# Mutations in a minibinder against an archaeal Roadblock/LAMTOR2 domain-containing protein

The starting design was a 66-residue minibinder that laid two helices and their connecting loop against a Roadblock/LAMTOR2 domain-containing protein from Archaea. None of the binders was made or assayed; all structures and outcomes are computed predictions.

Target sequence: MGEHMGREFLAILESMRELDEIREICKRFFLSREYRIIGESSDLIVFKGGDLLWTLLGTYRWYKIMKTLAISLQRSGNIVKIKLNYDISYLALIFPLIKTIRKEIEELAKNLDAKILKLKGLGIRQ

Starting design: MKELIEKIYNISKENRKVRAYYLENSEEYSEGLTKEDYEEIYQHSKGFIAFADELIEALEKILAAL

Predicted structure:
């Protein structure tokens, strides 16, 4: 509970698309980026990405870095709040980490026609 | 066995090369990083390069014996 073994990055998006449509867009988006689904419910999708060997050997390739991504979907009226929680291997100490994560979130937001409300973690400046 | 060793070797050489590039050019990639994050990545990268050099040398000897 004390020291975190990975780096946490949080994003909060809002979209006026239907919840089922958002779920399917998220699934296609991340599956196309070498993520795999390891859990799913009506309001939660959990992805795993990357490769242990590449990560242990210090890769800079984002798609090879071990990470877990949890996406929570919550409808409130006409808006769906989309919460993304990245848990990235601590061994992923690369200079472009923050820029790379931000770029992935921005691309997802475009696909969801979503507004980015919050980005938190790793010293990111908005 | 040989295929796995070659894979680790090739990955290690790539990662060593990429980390050396970013270490040498680290100021160009410092935008958006806190000073603390920058220093942590810098020191970690030096450690990875040293580790990779030792690993690459060992793997070269193993591959030469196969």
């Amino acid at each position: 509970m004390g020291e975190h073994m990975g780096r946490e990055f949080l994003a909060i998006l809002e979209s006026m698309r239907e919840l089922d449509e958002i779920r399917e867009i998220c699934k296609r988006f991340f599956l196309s980026r070498e993520y795999r689904i390891i859990g799913e419910s009506s309001d939660l999708i959990v992805f795993k990405g990357g490769d242990l060997l590449w990560t242990l050997l210090g890769t800079y390739r984002w798609y090879k870095i071990m990470k877990t991504l949890a996406i929570s979907l919550q409808r409130s009226g006409n808006i769906v709040k989309i919460k993304l929680n990245y848990d990235i291997s601590y061994l992923a100490l690369i200079f472009p980490l923050i820029k790379t994560i931000r770029k992935e979130i921005e691309e997802l937001a475009k696909n969801l026609d979503a507004k980015i409300l919050k980005l938190k973690g790793l010293g990111i400046r908005q | 066995m040989k295929e796995l060793i070659e894979k680790i070797y090739n990955i290690s050489k790539e990662n060593r090369k990429v980390r050396a590039y970013y270490l040498e050019n680290s100021e160009e990639y410092s935008e958006g990083l806190t000073k603390e994050d920058y220093e942590e990545i810098y020191q970690h990268s030096k450690g990875f390069i040293a580790f990779a050099d030792e690993l690459i040398e060992a793997l070269e000897k193993i591959l030469a014996a196969l």

On the binder's first helix, K7, I8 and I11 covered a helical target patch formed by L53, W54 and L57. Binder E14 paired with target R61, while binder N15 and R19 hydrogen-bonded to the target backbone. Binder V18, R19 and Y22 lay against target Y60.

F95, in a target loop, was surrounded by binder Y22, S26, L33, Y38, I41 and Y42. On the second helix, E40 reached target R7, Y90 and L93, and F48 rested on target L57 and G58. Each new design was compared with the best so far, termed the working design.

## S26->A/Y29->H

Computationally, the binder carrying S26->A/Y29->H bound more favorably than the starting design. Both positions lie in the first helix. A26 packed against target F95 as serine had, and H29 grazed target F95 and P96 where tyrosine had grazed only F95. Alanine may have helped by favoring the helix and offering the ring a nonpolar neighbor, but the mutations were not tested separately. This became the working design.

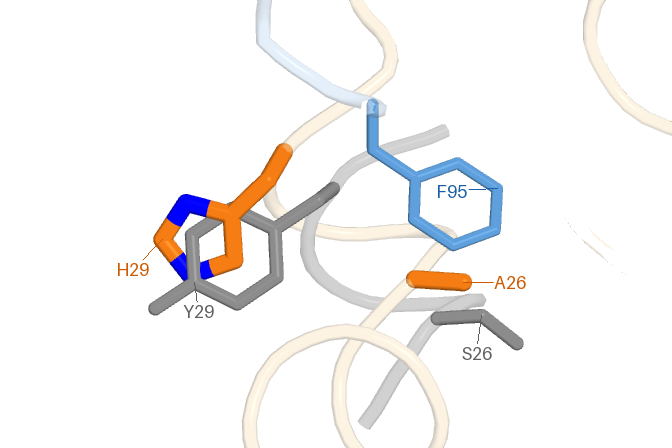
S26->A/Y29->H beside target F95, with old side chains in gray, new ones in orange and target residues in blue. The close-ups each come from a single predicted structure, whose polar contacts are dashed; the text goes by what most predictions agree on, which may be fewer bonds.

## H29->F/S30->L

For H29->F/S30->L, the predicted verdict was a severely impaired binder. Binder H29 and the adjacent loop residue S30 had only brushed the target around F95, and the variant could not be placed reliably on the target. Two bulky hydrophobic groups may have crowded the end of the helix. Neither was kept.

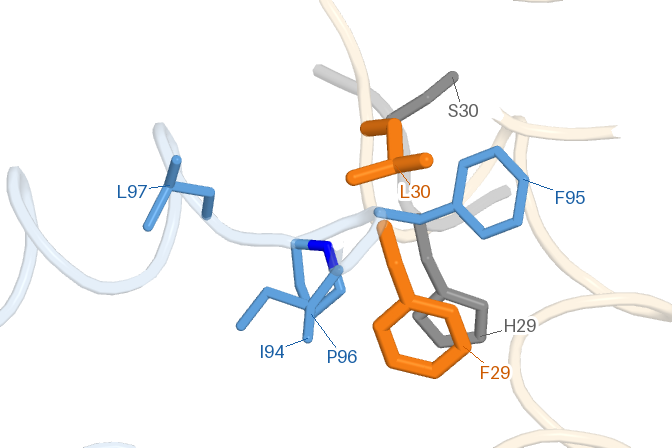
H29->F/S30->L superimposed on the earlier design's pose, near target I94, F95, P96 and L97.

## L23->V/F48->Y

By the model's reckoning, the L23->V/F48->Y variant was a far weaker binder than the working design. In the first helix, V23 lost leucine's light contact with target F95. In the second, Y48 stayed against target L57 and G58 and added a hydrogen bond to the L57 backbone. Valine's low helix propensity or the cost of burying a hydroxyl could have been responsible. The pair was discarded.

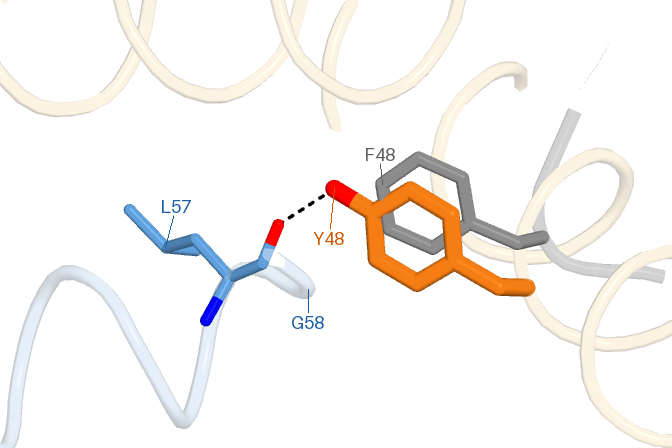
F48->Y with target L57 and G58.

## S45->E

The S45->E variant's affinity was estimated to be much lower than that of the working design. S45, in the second helix, had made only marginal contact with target F95. Glutamate packed against target Y60 and F95 and hydrogen-bonded to Y60, but binder R19 lost its bond to the backbone of target L93. That loss, and the placement of a charge among aromatic rings, probably outweighed the new contacts. Serine was retained.

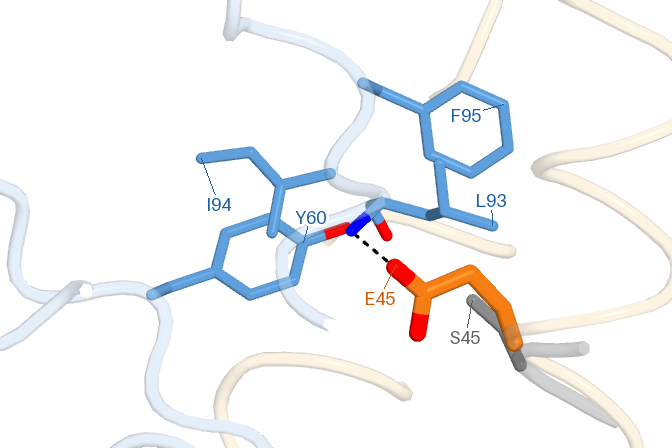
S45->E with target Y60, L93, I94 and F95.

## H29->Q

H29->Q was predicted to be unfavorable for binding. Glutamine skimmed target F95 and P96 just as histidine had, and binder Y22 gained packing against F95. These contacts did not explain the decline, and H29 stayed.

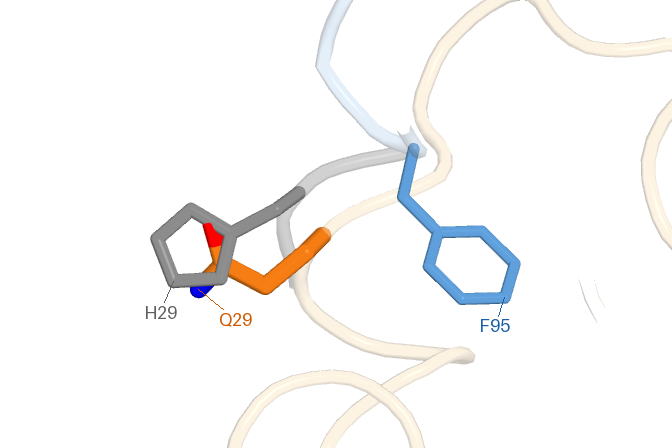
H29->Q beside target F95.

## Y22->R/L23->F/E31->K

With Y22->R/L23->F/E31->K, the binder's modelled hold on the target became far looser. Previously, binder Y22 had packed against target Y60 and P96, binder L23 had grazed target F95, and binder loop residue E31 had formed a salt bridge with target R102. No dependable arrangement emerged for the variant. Charge reversal near R102 and disturbed aromatic packing were both plausible causes, and all three mutations were dropped.

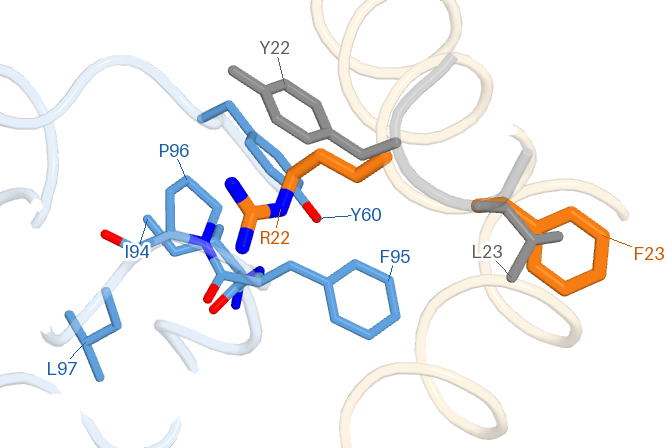
Y22->R/L23->F overlaid on the earlier design's pose, with target Y60, I94, F95, P96 and L97.

## L33->V

In the computation, the binder carrying L33->V bound less favorably than the working design. L33 had reached from the binder's loop to pack against target F95, whereas the shorter valine made only glancing contact with target F95 and I98. Binder E40 also lost its salt bridge to target R7. Leucine's reach appeared to help enclose the ring, and it was retained.

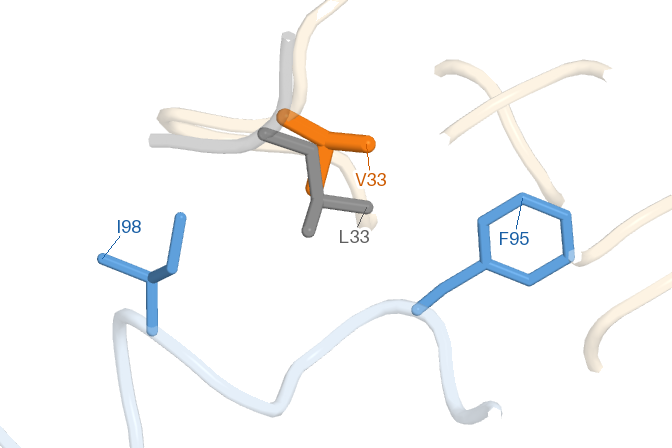
L33->V with target F95 and I98.

## I11->A/D37->E

The computed verdict on I11->A/D37->E was an impaired binder. In the first helix, I11 had spanned target W54 and L57, but alanine reached only W54. In the second, D37 had formed a salt bridge with target R7, whereas glutamate, despite its identical charge, found no stable partner. Either loss could have accounted for the result, and neither mutation was kept.

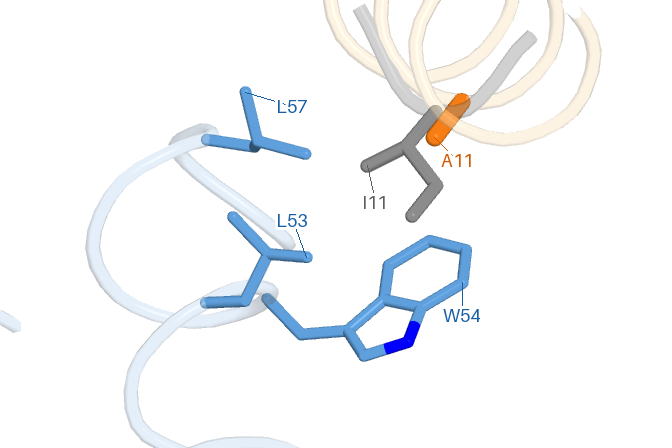
I11->A with target L53, W54 and L57.

## N15->S

The model rated the N15->S variant a stronger binder than the working design. N15, in the first helix, had hydrogen-bonded to the backbone of target L57 and rested against target G58 and T59. Serine bonded to the backbone at L57, G58 and T59 while still packing against G58. Its compact hydroxyl probably fitted this target loop better than the longer amide did. S15 joined A26 and H29 in the working design.

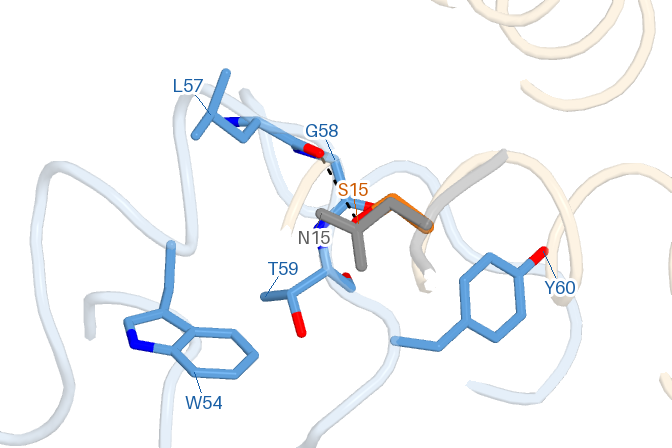
N15->S with target W54, L57, G58, T59 and Y60.

## A26->P/I41->L

The estimated affinity of the A26->P/I41->L variant was far below that of the working design. Binder A26 had contacted target F95, and I41, in the second helix, had lain across target L93, I94 and F95. The variant had no well-defined position on the target. Proline may have distorted the first helix, or leucine's different branching may have spoiled the fit. Both were rejected.

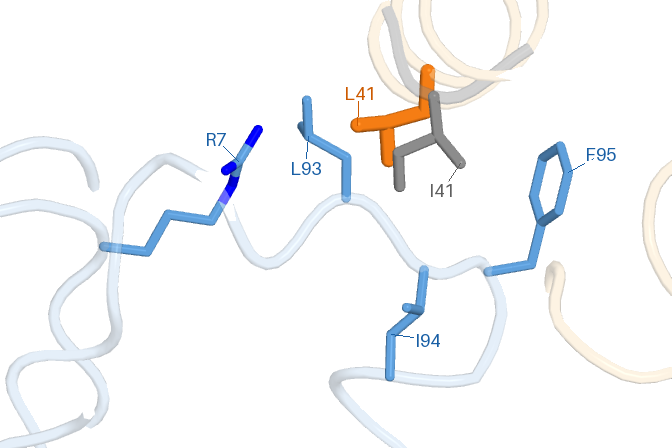
I41->L superimposed on the earlier design's pose, with target R7, L93, I94 and F95.

## L23->H

L23->H was predicted to be strongly unfavorable for binding. Although binder L23 had only brushed target F95, the histidine variant could not be docked with confidence. So light a contact hardly explained the effect; leucine may also have supported the binder's own hydrophobic packing. L23 was retained.

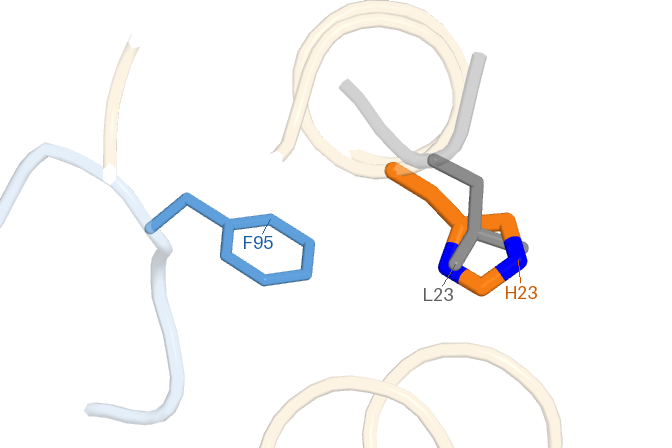
L23->H overlaid on the earlier design's pose, beside target F95.

## V18->I/Y22->E

The change V18->I/Y22->E loosened the binder's predicted hold on the target. In the first helix, I18 packed against target Y60 as valine had. E22 kept tyrosine's contacts with target Y60 and F95 but lost the one with P96. Aromatic rings stack well against proline, which suggested one possible cost. The working design was unchanged.

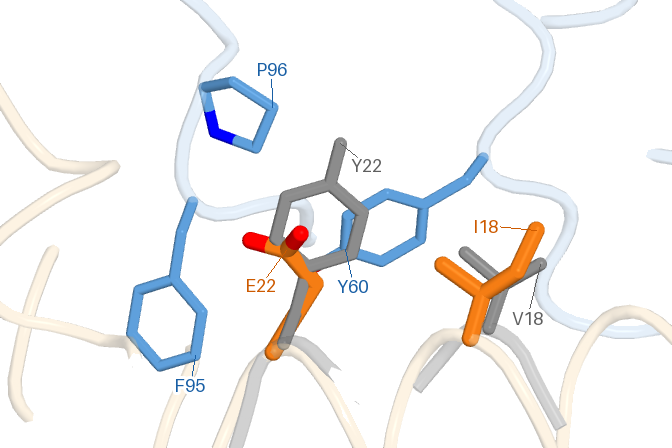
V18->I/Y22->E with target Y60, F95 and P96.

## V18->I

Computationally, the binder carrying V18->I alone bound comparably to the working design. Both side chains lay against target Y60, and the extra carbon reached no new partner. This pointed to Y22->E as the liability in the preceding design. The working design again stayed as it was.

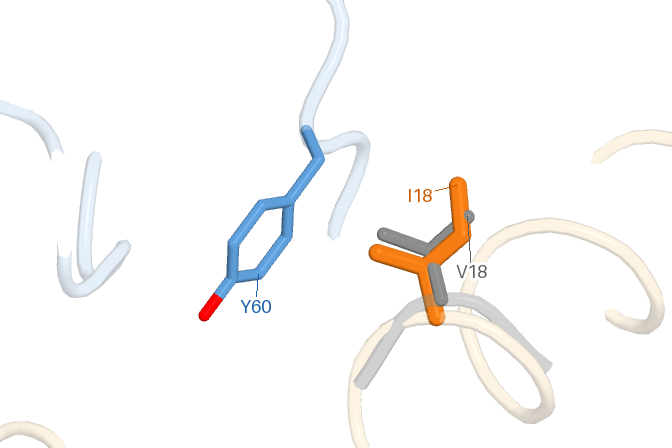
V18->I beside target Y60.

## V18->I/Y22->E/E40->Y

For V18->I/Y22->E/E40->Y, the predicted verdict was an improved binder. Binder I18 again contacted target Y60, and binder E22 contacted Y60 and F95 without P96. In the second helix, Y40 gave up glutamate's salt bridge to target R7, kept its contact with target L93, and both packed against target Y90 and hydrogen-bonded to its backbone.

Elsewhere, binder H44 exchanged packing against target L93 for a bond to the backbone of target L91. Binder S30 and D37 settled against target F95 and R7, respectively, and binder E31 lost its salt bridge to target R102.

Because V18->I/Y22->E had been unfavorable by itself, the gain was attributable to E40->Y in this background, probably because a ring covered the largely nonpolar target loop better than a carboxylate. All three mutations entered the working design.

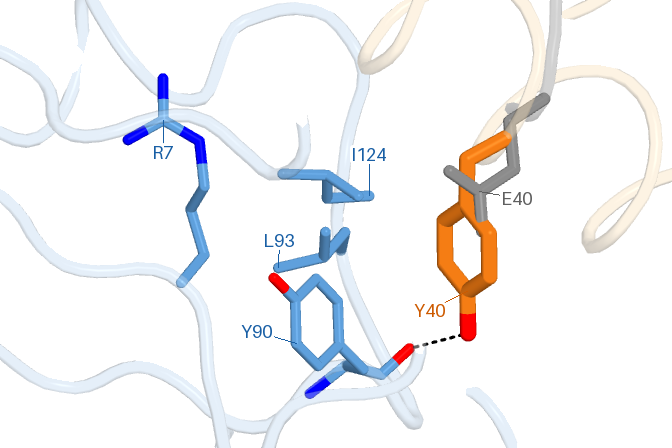
E40->Y with target R7, Y90, L93 and I124.

## I11->E/Y42->H/F48->L

According to the model, the I11->E/Y42->H/F48->L variant was a much weaker binder than the working design. Binder E11 kept contact with target W54 and gained a hydrogen bond to target T59 and a salt bridge to target R61, while binder E14 lost its own bridge to R61. Binder H42 contacted target F95 as tyrosine had, and binder K7 shifted from target L53 to W54.

Target L57 lost its packing with binder positions 11 and 48, with L48 reaching only target G58, and also lost its backbone bond to binder S15. Uncovering L57 was a likely cost, though no single mutation could be blamed. None was kept.

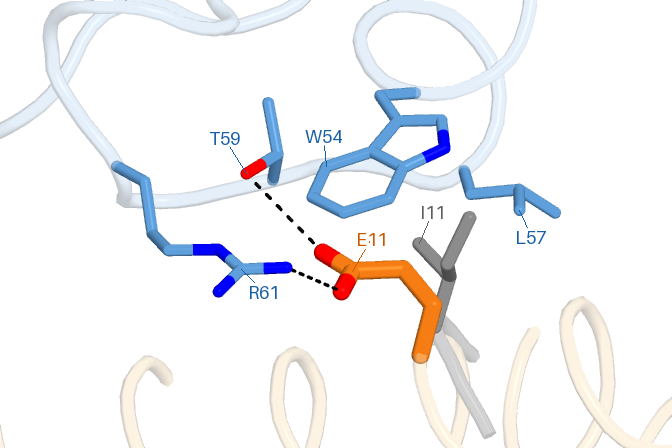
I11->E with target W54, L57, T59 and R61.

## I8->E/E22->N/Y40->L

The I8->E/E22->N/Y40->L variant's affinity was estimated to be far lower than that of the working design. Binder I8 had covered target L53 and L57, binder E22 had met target Y60 and F95, and binder Y40 had engaged target Y90 and L93. No convincing complex was obtained. A charge facing two leucines and removal of the tyrosine were both credible causes, and the mutations were discarded.

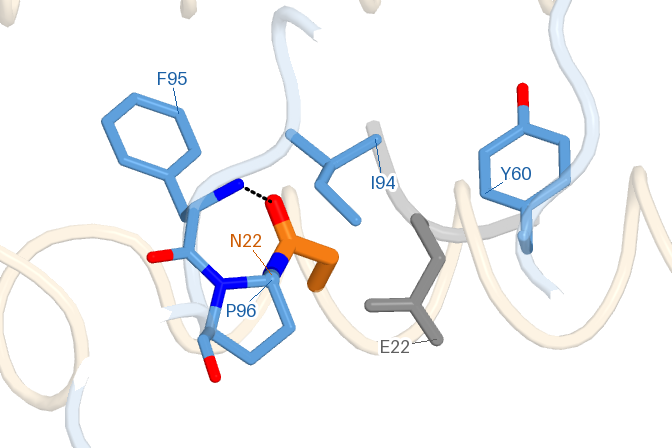
E22->N superimposed on the earlier design's pose, with target Y60, I94, F95 and P96.

## N15->S/V18->I/Y22->E/S26->A/Y29->H/E40->Y

The best design overall carried these six mutations. It was predicted to bind far better than the starting design, and its interface was modelled with confidence.

Final design: MKELIEKIYNISKESRKIRAYELENAEEHSEGLTKEDYEYIYQHSKGFIAFADELIEALEKILAAL

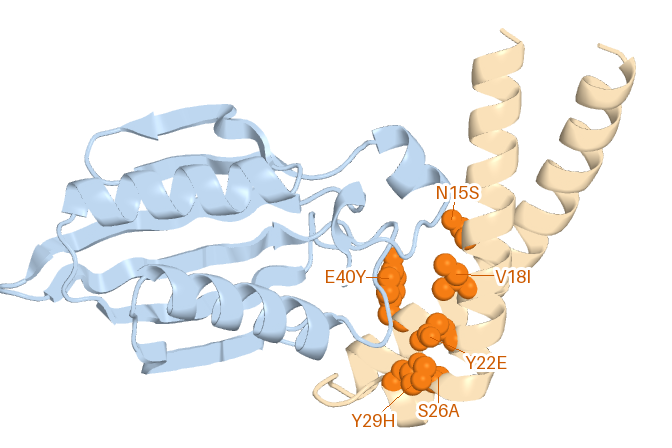
The whole final complex, with the target in pale blue, the binder in pale orange and side chains that differ from the start as orange spheres.

The predictions favored hydrophobic cover for target L53, W54 and L57, supplied by binder I8, I11 and F48. Along the target backbone from L57 to T59, they favored a small hydrogen-bonding serine at binder position 15, with R19 bonding nearby. Valine and isoleucine served about equally at binder position 18, against target Y60. Binder E14 and D37 provided acidic partners for target R61 and R7.

Around target F95, the favored designs kept a largely nonpolar enclosure that included binder L23, A26, L33, Y38, I41 and Y42, with histidine preferred to glutamine at position 29. Tyrosine at binder position 40 suited target Y90 and L93. Binder E22 appeared to be a passenger, and tyrosine may be preferable there, although it was never combined with Y40.

Single mutations argued against glutamate at binder position 45, histidine at 23 and the shorter valine at 33. Less directly, combined mutations argued against charges at 8 or 11, proline at 26 and bulky hydrophobic residues at 29 and 30. New hydrogen bonds or salt bridges did not improve predicted binding in designs that also lost hydrophobic cover or placed a charge among the target's aromatic rings.